# Mutating a minibinder against an Hpt domain-containing protein

The target was an Hpt domain-containing protein from Micrococcaceae.

Target sequence: MPLVDASILQDLEQELNGSELAVRFAQDYAALWELRYTRLAAAVQSQDRAAALDAIISLKITSKMIGGLRLARLAETLETVIRQGDFGRGQELMERVADHGDRTVEELQVSYIHPEERLGKEPDAPPGC

Starting binder sequence: SEERRRRIEELATEIARRLLRRFFELVEEDLPERYDEEEYERYFRAVQREVRSFARRVLRYLERRLR

The two are predicted to dock like this:
């Protein structure tokens, strides 16, 4: 049930020669999610095929980079639907896109971006501390 | 300080190159069987945009960290 594949984040760490830049990439992904969603939703609502496809592809490729494969698969479905010109079906998918994106960002933040916060606080914060 | 800035820019460029390679590896895995020049150009532009954006942010981060 995980939305973020940790092995893909490890691949990104190897490519960038360490976790610092990979974590920064993930932080940027999380920080940009709301803006990306808003632009995508506006493009789909206005039936702007070119703008929607640009936003969908950016979402898909960046989601793949951070291991967000479920969101990437949903973006691929949306891409297909919008390429066919079916903005009605595209709009119907947008609630699922929002839900998957919110969950992907939350999981990315909890399980990858903030391991230093957990290490700086004891990992299983005892009750009554 | 101009020498330090040049080294930072070289590092950001190398990072951009590594990201470009990784992005295209992932895109190549999922390219449609039927290939269309307009679709390829849209993907290429998206990859370039994302890599350039991240590289600029890394450049700013390194400049602040080293000042």
């Amino acid at each position: 049930m995980p939305l973020v594949d940790a092995s893909i984040l490890q691949d990104l760490e190897q490519e960038l020669n360490g976790s610092e830049l990979a974590v920064r990439f993930a932080q940027d992904y999380a920080a940009l999610w709301e803006l990306r969603y808003t632009r995508l939703a506006a493009a789909v609502q206005s039936q702007d095929r070119a703008a929607a496809l640009d936003a969908i592809i950016s979402l898909k490729i960046t989601s793949k980079m951070i291991g967000g494969l479920r969101l990437a698969r949903l973006a691929e479905t949306l891409e297909t639907v919008i390429r066919q010109g079916d903005f009605g079906r595209g709009q119907e998918l947008m609630e699922r896109v929002a839900d998957h994106g919110d969950r992907t960002v939350e999981e990315l933040q909890v399980s990858y971006i903030h391991p230093e916060e957990r290490l700086g606080k004891e990992p299983d914060a005892p009750p009554g501390c | 300080s101009e020498e330090r800035r040049r080294r930072i820019e070289e590092l950001a460029t190398e990072i951009a190159r590594r990201l470009l390679r990784r992005f295209f590896e992932l895109v190549e895995e999922d390219l449609p069987e039927r290939y269309d020049e307009e679709e390829y150009e849209r993907y290429f532009r998206a990859v370039q945009r994302e890599v350039r954006s991240f590289a600029r942010r890394v450049l700013r981060y390194l400049e602040r960290r080293l000042r």

All structures and effects described here were predicted by a model and may not reflect real binding.

## R18M+R21K+E50Q+R65E

With R18M+R21K+E50Q+R65E in the binder, predicted affinity fell sharply, and the starting design remained the baseline. On binder helix 1, R18 had hydrogen-bonded to the backbone of target E15, and R21 had paired with its carboxylate. On helix 2, R65 had paired with target E20, while E50 had formed a salt bridge with target R36 and a hydrogen bond with target S58. The variant could not be placed reliably, so its contacts were unknown.

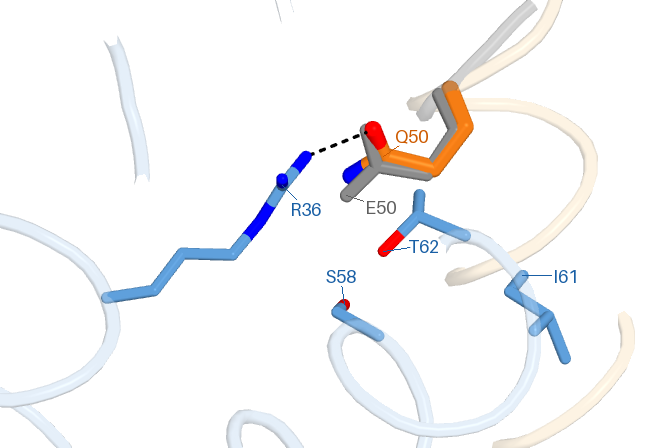
E50Q near target R36, S58, I61 and T62, with the old side chain gray, the new one orange and target residues blue. Only one of the repeated predictions is pictured each time, with dashes for its possible hydrogen bonds; only those that persist from model to model count as bonds in the text.

## D30E+F44Y

The predicted effect of D30E+F44Y was to leave affinity about unchanged, and the baseline was kept. The longer acid at binder position 30 preserved the salt bridge to target K64, although it approached the like-charged target E76. Position 44 made no consistent contact as either aromatic residue.

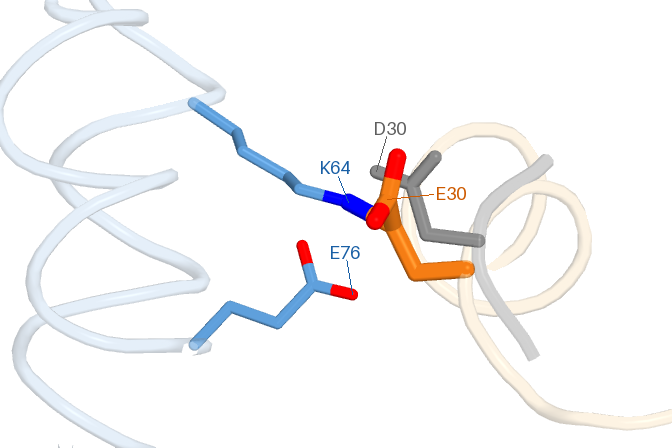
D30E beside target K64 and E76.

## R18Y+R22Y+L26A+R49L

For R18Y+R22Y+L26A+R49L, the predicted direction of binding was steeply downward. The binder's new tyrosines lay against target L12, E15 and M65, but replaced a hydrogen bond to target E15 and a salt bridge to target D11. Binder A26 lost the leucine's contact with target M65, and binder L49 could not hydrogen-bond to target S58. The added rings apparently failed to offset these losses.

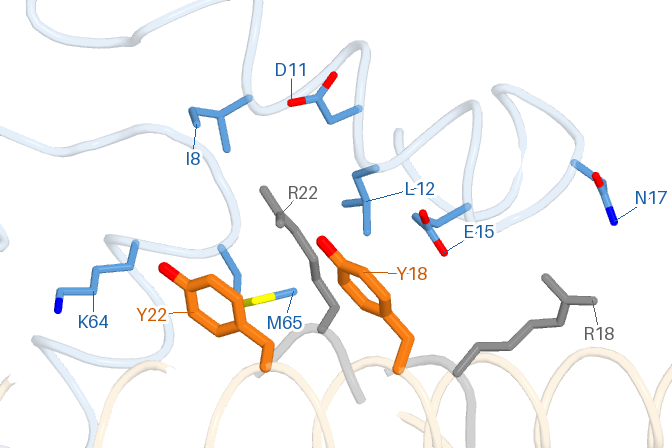
R22Y and R18Y near target D11, L12, E15 and M65.

## R18N+F23H+F54W+Y61W

With R18N+F23H+F54W+Y61W, the binder ranked far below the baseline in predicted binding. Binder N18 kept the backbone hydrogen bond to target E15. The more polar H23, however, lost contact with target F25 and T62, and may have suited this largely nonpolar patch poorly. On binder helix 2, W54 reached target L16 and D28 but left R24, while W61 gave up the hydrogen bond to target E20.

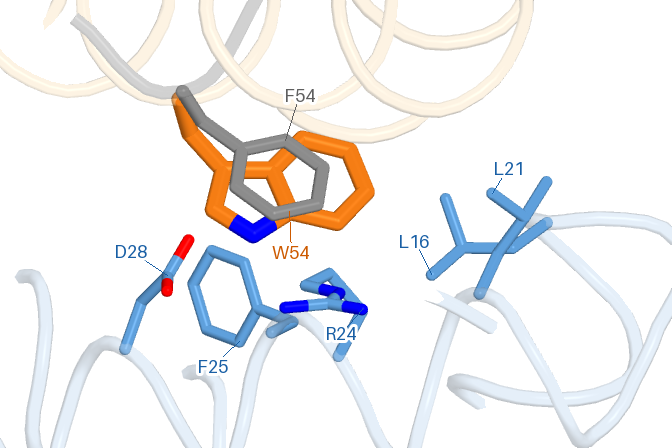
F54W among target L16, L21, R24, F25 and D28.

## R18L+Y43S+R45K+R65L

Taking on R18L+Y43S+R45K+R65L brought a large predicted loss of binding. Binder Y43 had rested against target I57 and I61 while hydrogen-bonding to target K60 and E79. Serine, far shorter, only grazed I57. The two leucines forfeited polar bonds to target E15 and E20, and binder position 45 had no lasting contact before or after.

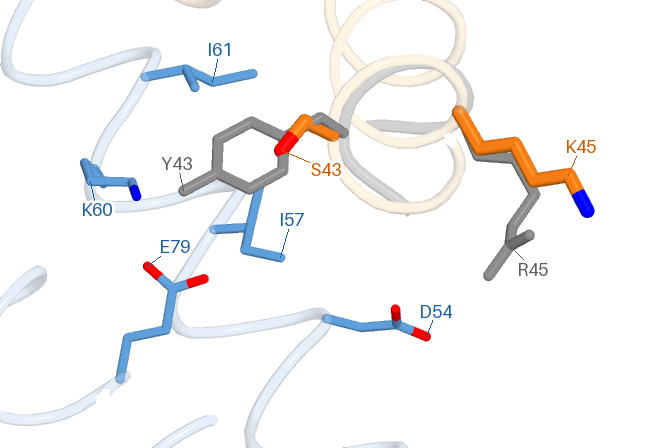
Y43S and R45K near target D54, I57, K60, I61 and E79.

## D30E+Y43D

The binder bearing D30E+Y43D was predicted to engage the target less tightly than the baseline. Binder E30 still paired with target K64, and its earlier tolerance pointed to Y43D as the likelier cause. Aspartate gained a salt bridge to target K60, but abandoned target I57 and I61 and set a negative charge near target E79. An ion pair seemed a poor substitute for the ring and its hydroxyl.

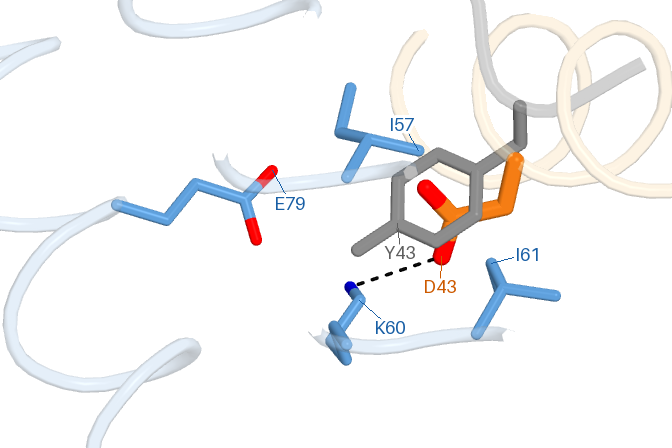
Y43D beside target I57, K60, I61 and E79.

## R21K+D30N

With R21K+D30N, modelled affinity fell. Binder K21 remained positive but scarcely reached target E15, and neutral N30 touched target K64 without a salt bridge. These conservative-looking mutations thus each removed an ion pair, although their separate costs were unresolved.

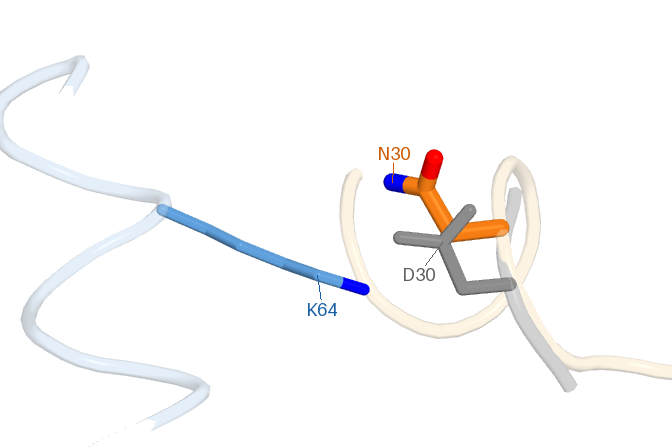
D30N beside target K64.

## I15M+R18N+E39Q+E50H

The computed effect of I15M+R18N+E39Q+E50H was to lower affinity greatly, and no dependable binding mode emerged. Binder I15 had contacted target L21, and R18 had engaged target E15. The mutations at 39 and 50 removed the acidic partners of target R83 and R36, plausibly weakening the hold of binder helix 2.

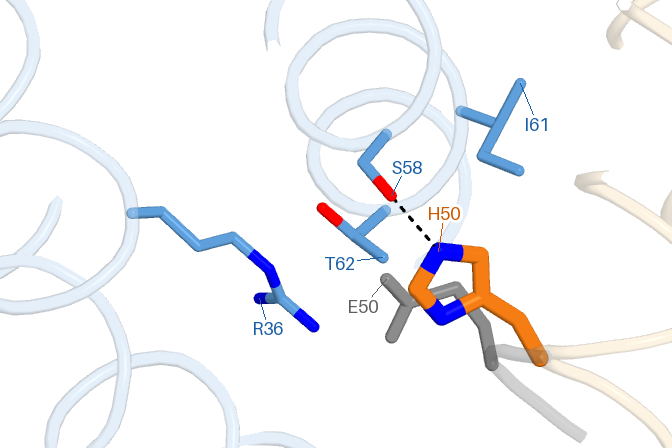
E50H near target R36, S58, I61 and T62.

## L19R+E50K

For L19R+E50K, predicted binding moved sharply downward. The complex was too uncertain to interpret, but the old contacts suggested two conflicts. Arginine brought a charge to where binder L19 had nestled against target L16 and F25, and lysine reversed the charge facing target R36.

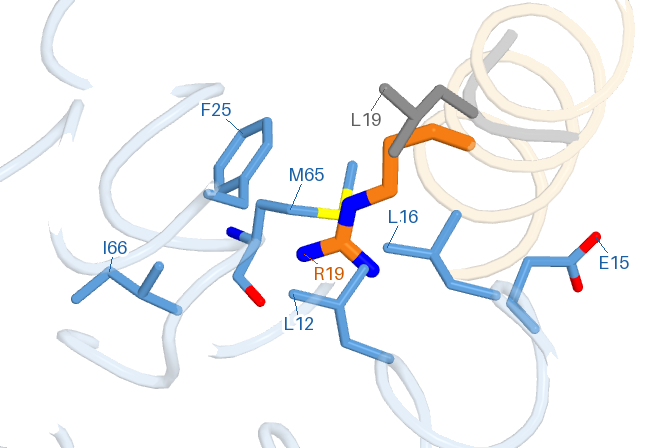
L19R, laid onto the earlier design's pose, near target L12, L16, F25 and M65.

## I15Y+L26Q

With I15Y+L26Q, the binder was expected to rank below the baseline. Binder Y15 contacted target L16 as well as L21, but binder L19 lost its own contact with L16. Polar Q26 stayed against target K64 and lost M65, as alanine had, suggesting that this site favored a sizable nonpolar side chain.

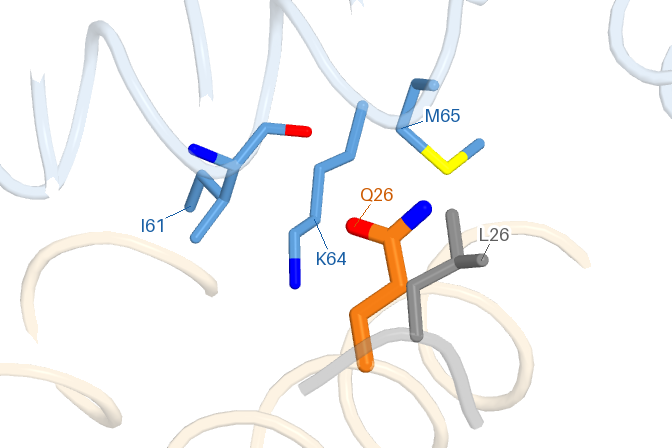
L26Q beside target I61, K64 and M65.

## R18Q+V27I+Y43W+E50L

Adopting R18Q+V27I+Y43W+E50L produced a severe predicted loss of binding, with no trustworthy placement on the target. The mutations enlarged two binder residues that had met target I61 and removed the hydroxyl that had bonded to target K60 and E79. They also took away the charges facing target E15 and R36. Crowding and lost polar bonds were both possible causes.

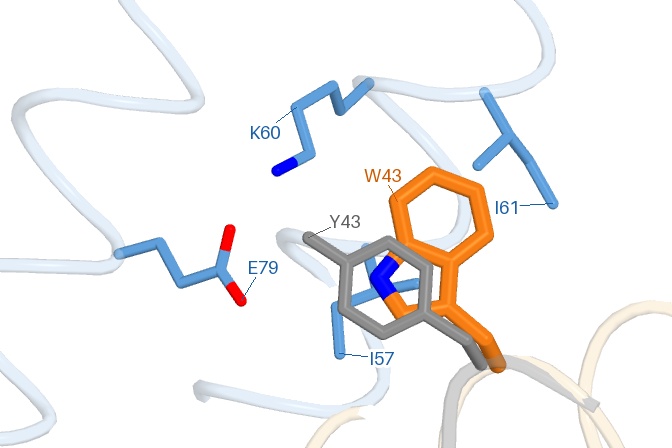
Y43W, laid onto the earlier design's pose, near target I57, K60, I61 and E79.

## E39P+R42E+E50S+R57L

The binder bearing E39P+R42E+E50S+R57L was predicted to bind far less tightly than the baseline, and its position was again unresolved. The original residues, all on binder helix 2, had formed salt bridges with target R83, D54, R36 and D28, respectively. None of the replacements could preserve those pairs, and proline might also have disturbed the helix.

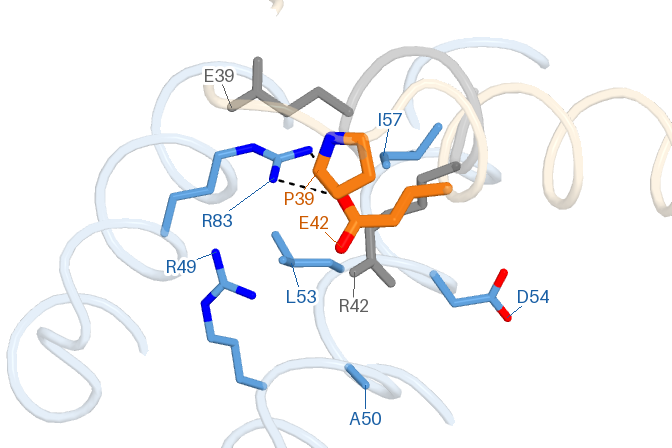
R42E and E39P near target R49, L53, D54, I57 and R83.

## R21L+R57I

With R21L+R57I, predicted affinity stayed about where it was, and the starting design remained the baseline. Salt bridges to target E15 and D28 disappeared, as did the one from binder R22 to target D11. Meanwhile, binder I57 settled against target R24, F25 and D28, and binder D30 gained a salt bridge to target K60. The lost pairs were apparently either dispensable or compensated.

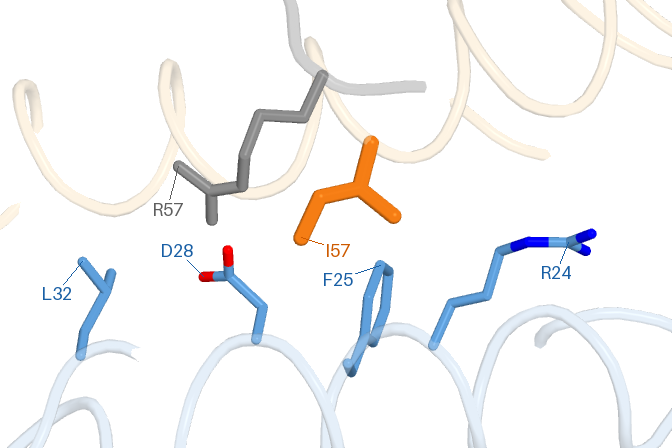
R57I among target R24, F25, D28 and L32.

## F23M+L62W

The predicted effect of F23M+L62W was to raise affinity, and this variant became the baseline. Binder M23, flexible and nonpolar, lost target T62 but retained F25, I61 and M65. Near the end of binder helix 2, W62 reached target L21, where leucine had made no regular contact. Binder R34 also paired with target E76, while Y61 lost its hydrogen bond to target E20. Extra hydrophobic contact was a plausible explanation, but neither mutation was tested alone.

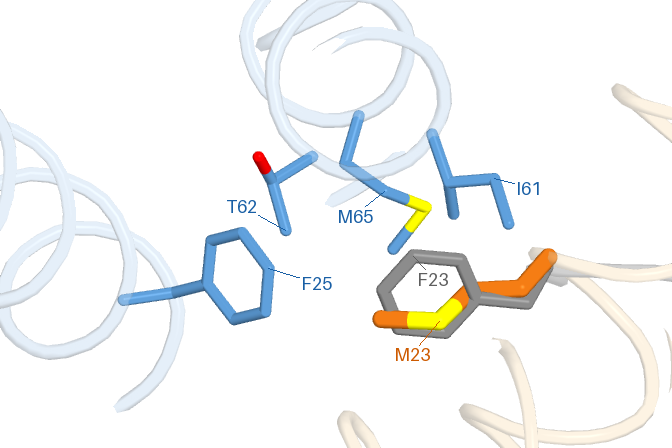
F23M among target F25, I61, T62 and M65.

## L31K+E50R

For L31K+E50R, the computed trend in binding was strongly downward, and no reliable complex formed. Binder L31, in the loop, had only brushed target E76. The likelier problem was arginine facing target R36 in place of an acid. Every replacement of binder E50 had coincided with an unresolved complex, though always alongside other mutations.

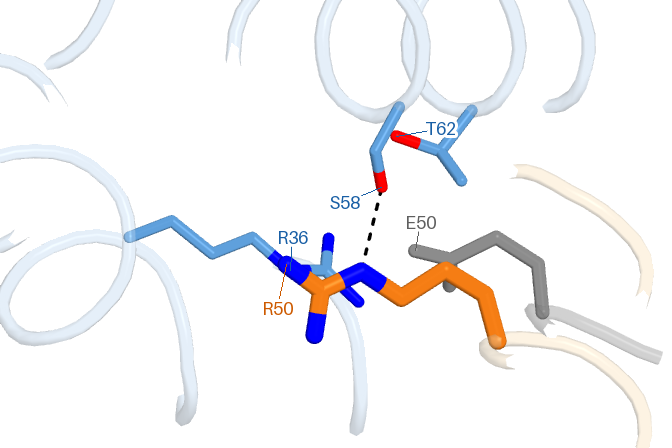
E50R near target R36, S58 and T62.

## Y35G+E39A+A46V+Y61N

With Y35G+E39A+A46V+Y61N, the binder ranked above the baseline in predicted binding, and all four mutations were carried forward. Binder V46 spanned target D54, I57 and S58, where alanine had touched only I57. Binder A39 gave up contact with target R83 but removed a charge near target E79. N61 hardly reached target R24, and loop position 35 remained without a consistent partner. Closer filling and reduced repulsion may have helped, as may a salt bridge gained between binder D30 and target K60.

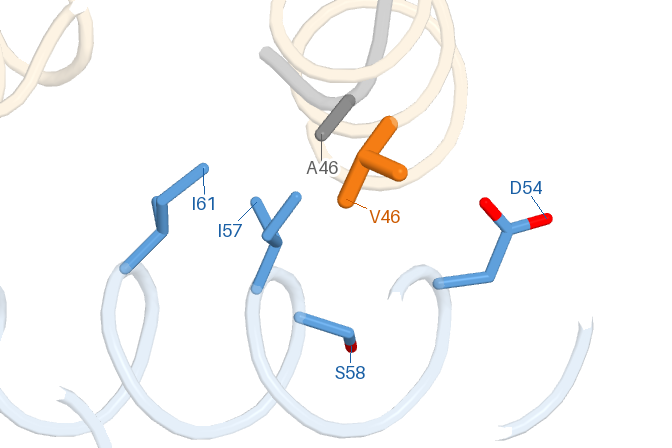
A46V among target D54, I57, S58 and I61.

## I8Y+L11I+R22V+R42I

Adding I8Y+L11I+R22V+R42I led to a predicted loss of binding. Binder positions 8 and 11 made no sustained target contact. V22 still touched target E15 and M65 but lost the salt bridge to D11. I42 still touched target L53 and I57 but lost the salt bridge to D54 and a hydrogen bond to the A50 backbone. The replacements seemed to reproduce only the nonpolar role of the arginines.

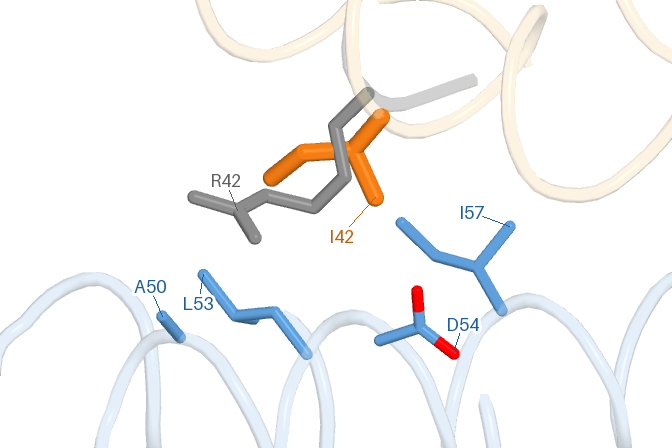
R42I beside target A50, L53, D54 and I57.

## I8V+R18Y+R21E+R42E

The binder bearing I8V+R18Y+R21E+R42E was expected to engage the target much less tightly than the baseline. Binder Y18 touched target E15 and L16 but lost hydrogen bonds to E15 and N17. Binder E21 no longer paired with target E15, and E42 traded its contacts around target D54 for a salt bridge to target R83. Binder V8 made no regular contact. Acids probably suited these acidic neighborhoods poorly.

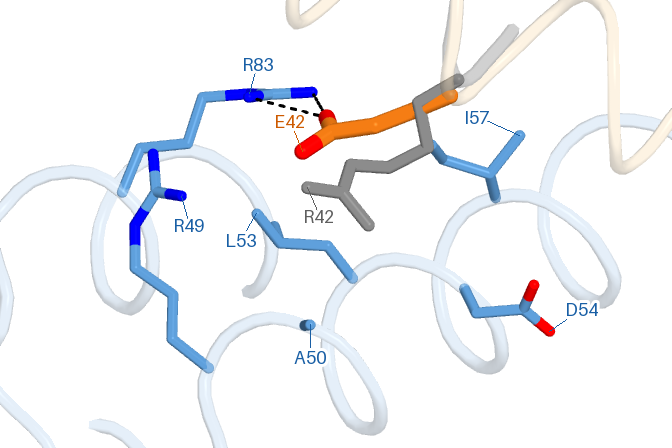
R42E near target R49, L53, D54, I57 and R83.

## The final design

The best design overall carried F23M+Y35G+E39A+A46V+Y61N+L62W. It was predicted to bind better than the starting design, and its interface was modelled with confidence.

Final binder sequence: SEERRRRIEELATEIARRLLRRMFELVEEDLPERGDEEAYERYFRVVQREVRSFARRVLRNWERRLR

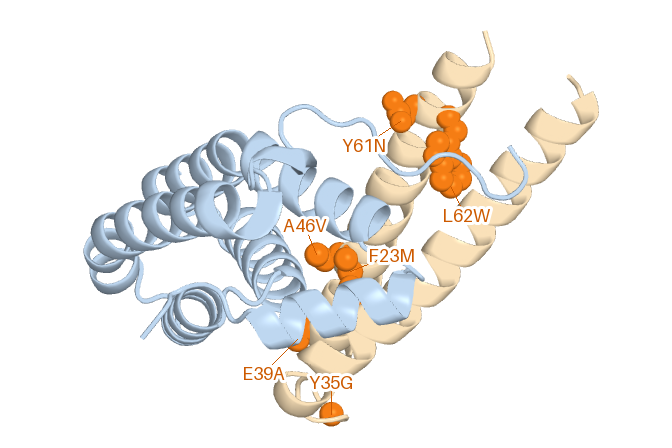
The final complex, with the target pale blue, the binder pale orange and side chains that differ from the start as orange spheres.

## What the predictions favored

The predictions favored a nonpolar core, with binder I15, L19, M23, L26, V27, F54 and V58 covering target L16, L21, F25, I61 and M65. Valine at binder position 46 filled in beside target I57, and Y43 combined contact with I57 and hydrogen bonds to target K60 and E79. W62 arrived with a predicted gain, but its contact with target L21 did not persist in the final model.

Around this core, they favored an acid at binder position 50 for target R36 and S58, an acid at 30 for target K60 and K64, and arginines at 18 and 42 for target E15 and D54. Binder positions 21, 39, 57 and 61 appeared more forgiving.

The changes to avoid were polar or charged residues in the core, small residues at binder position 43, and charge reversals opposite target R36, E15 or D54. Because mutations always came in groups, these preferences remained inferences from recurring patterns.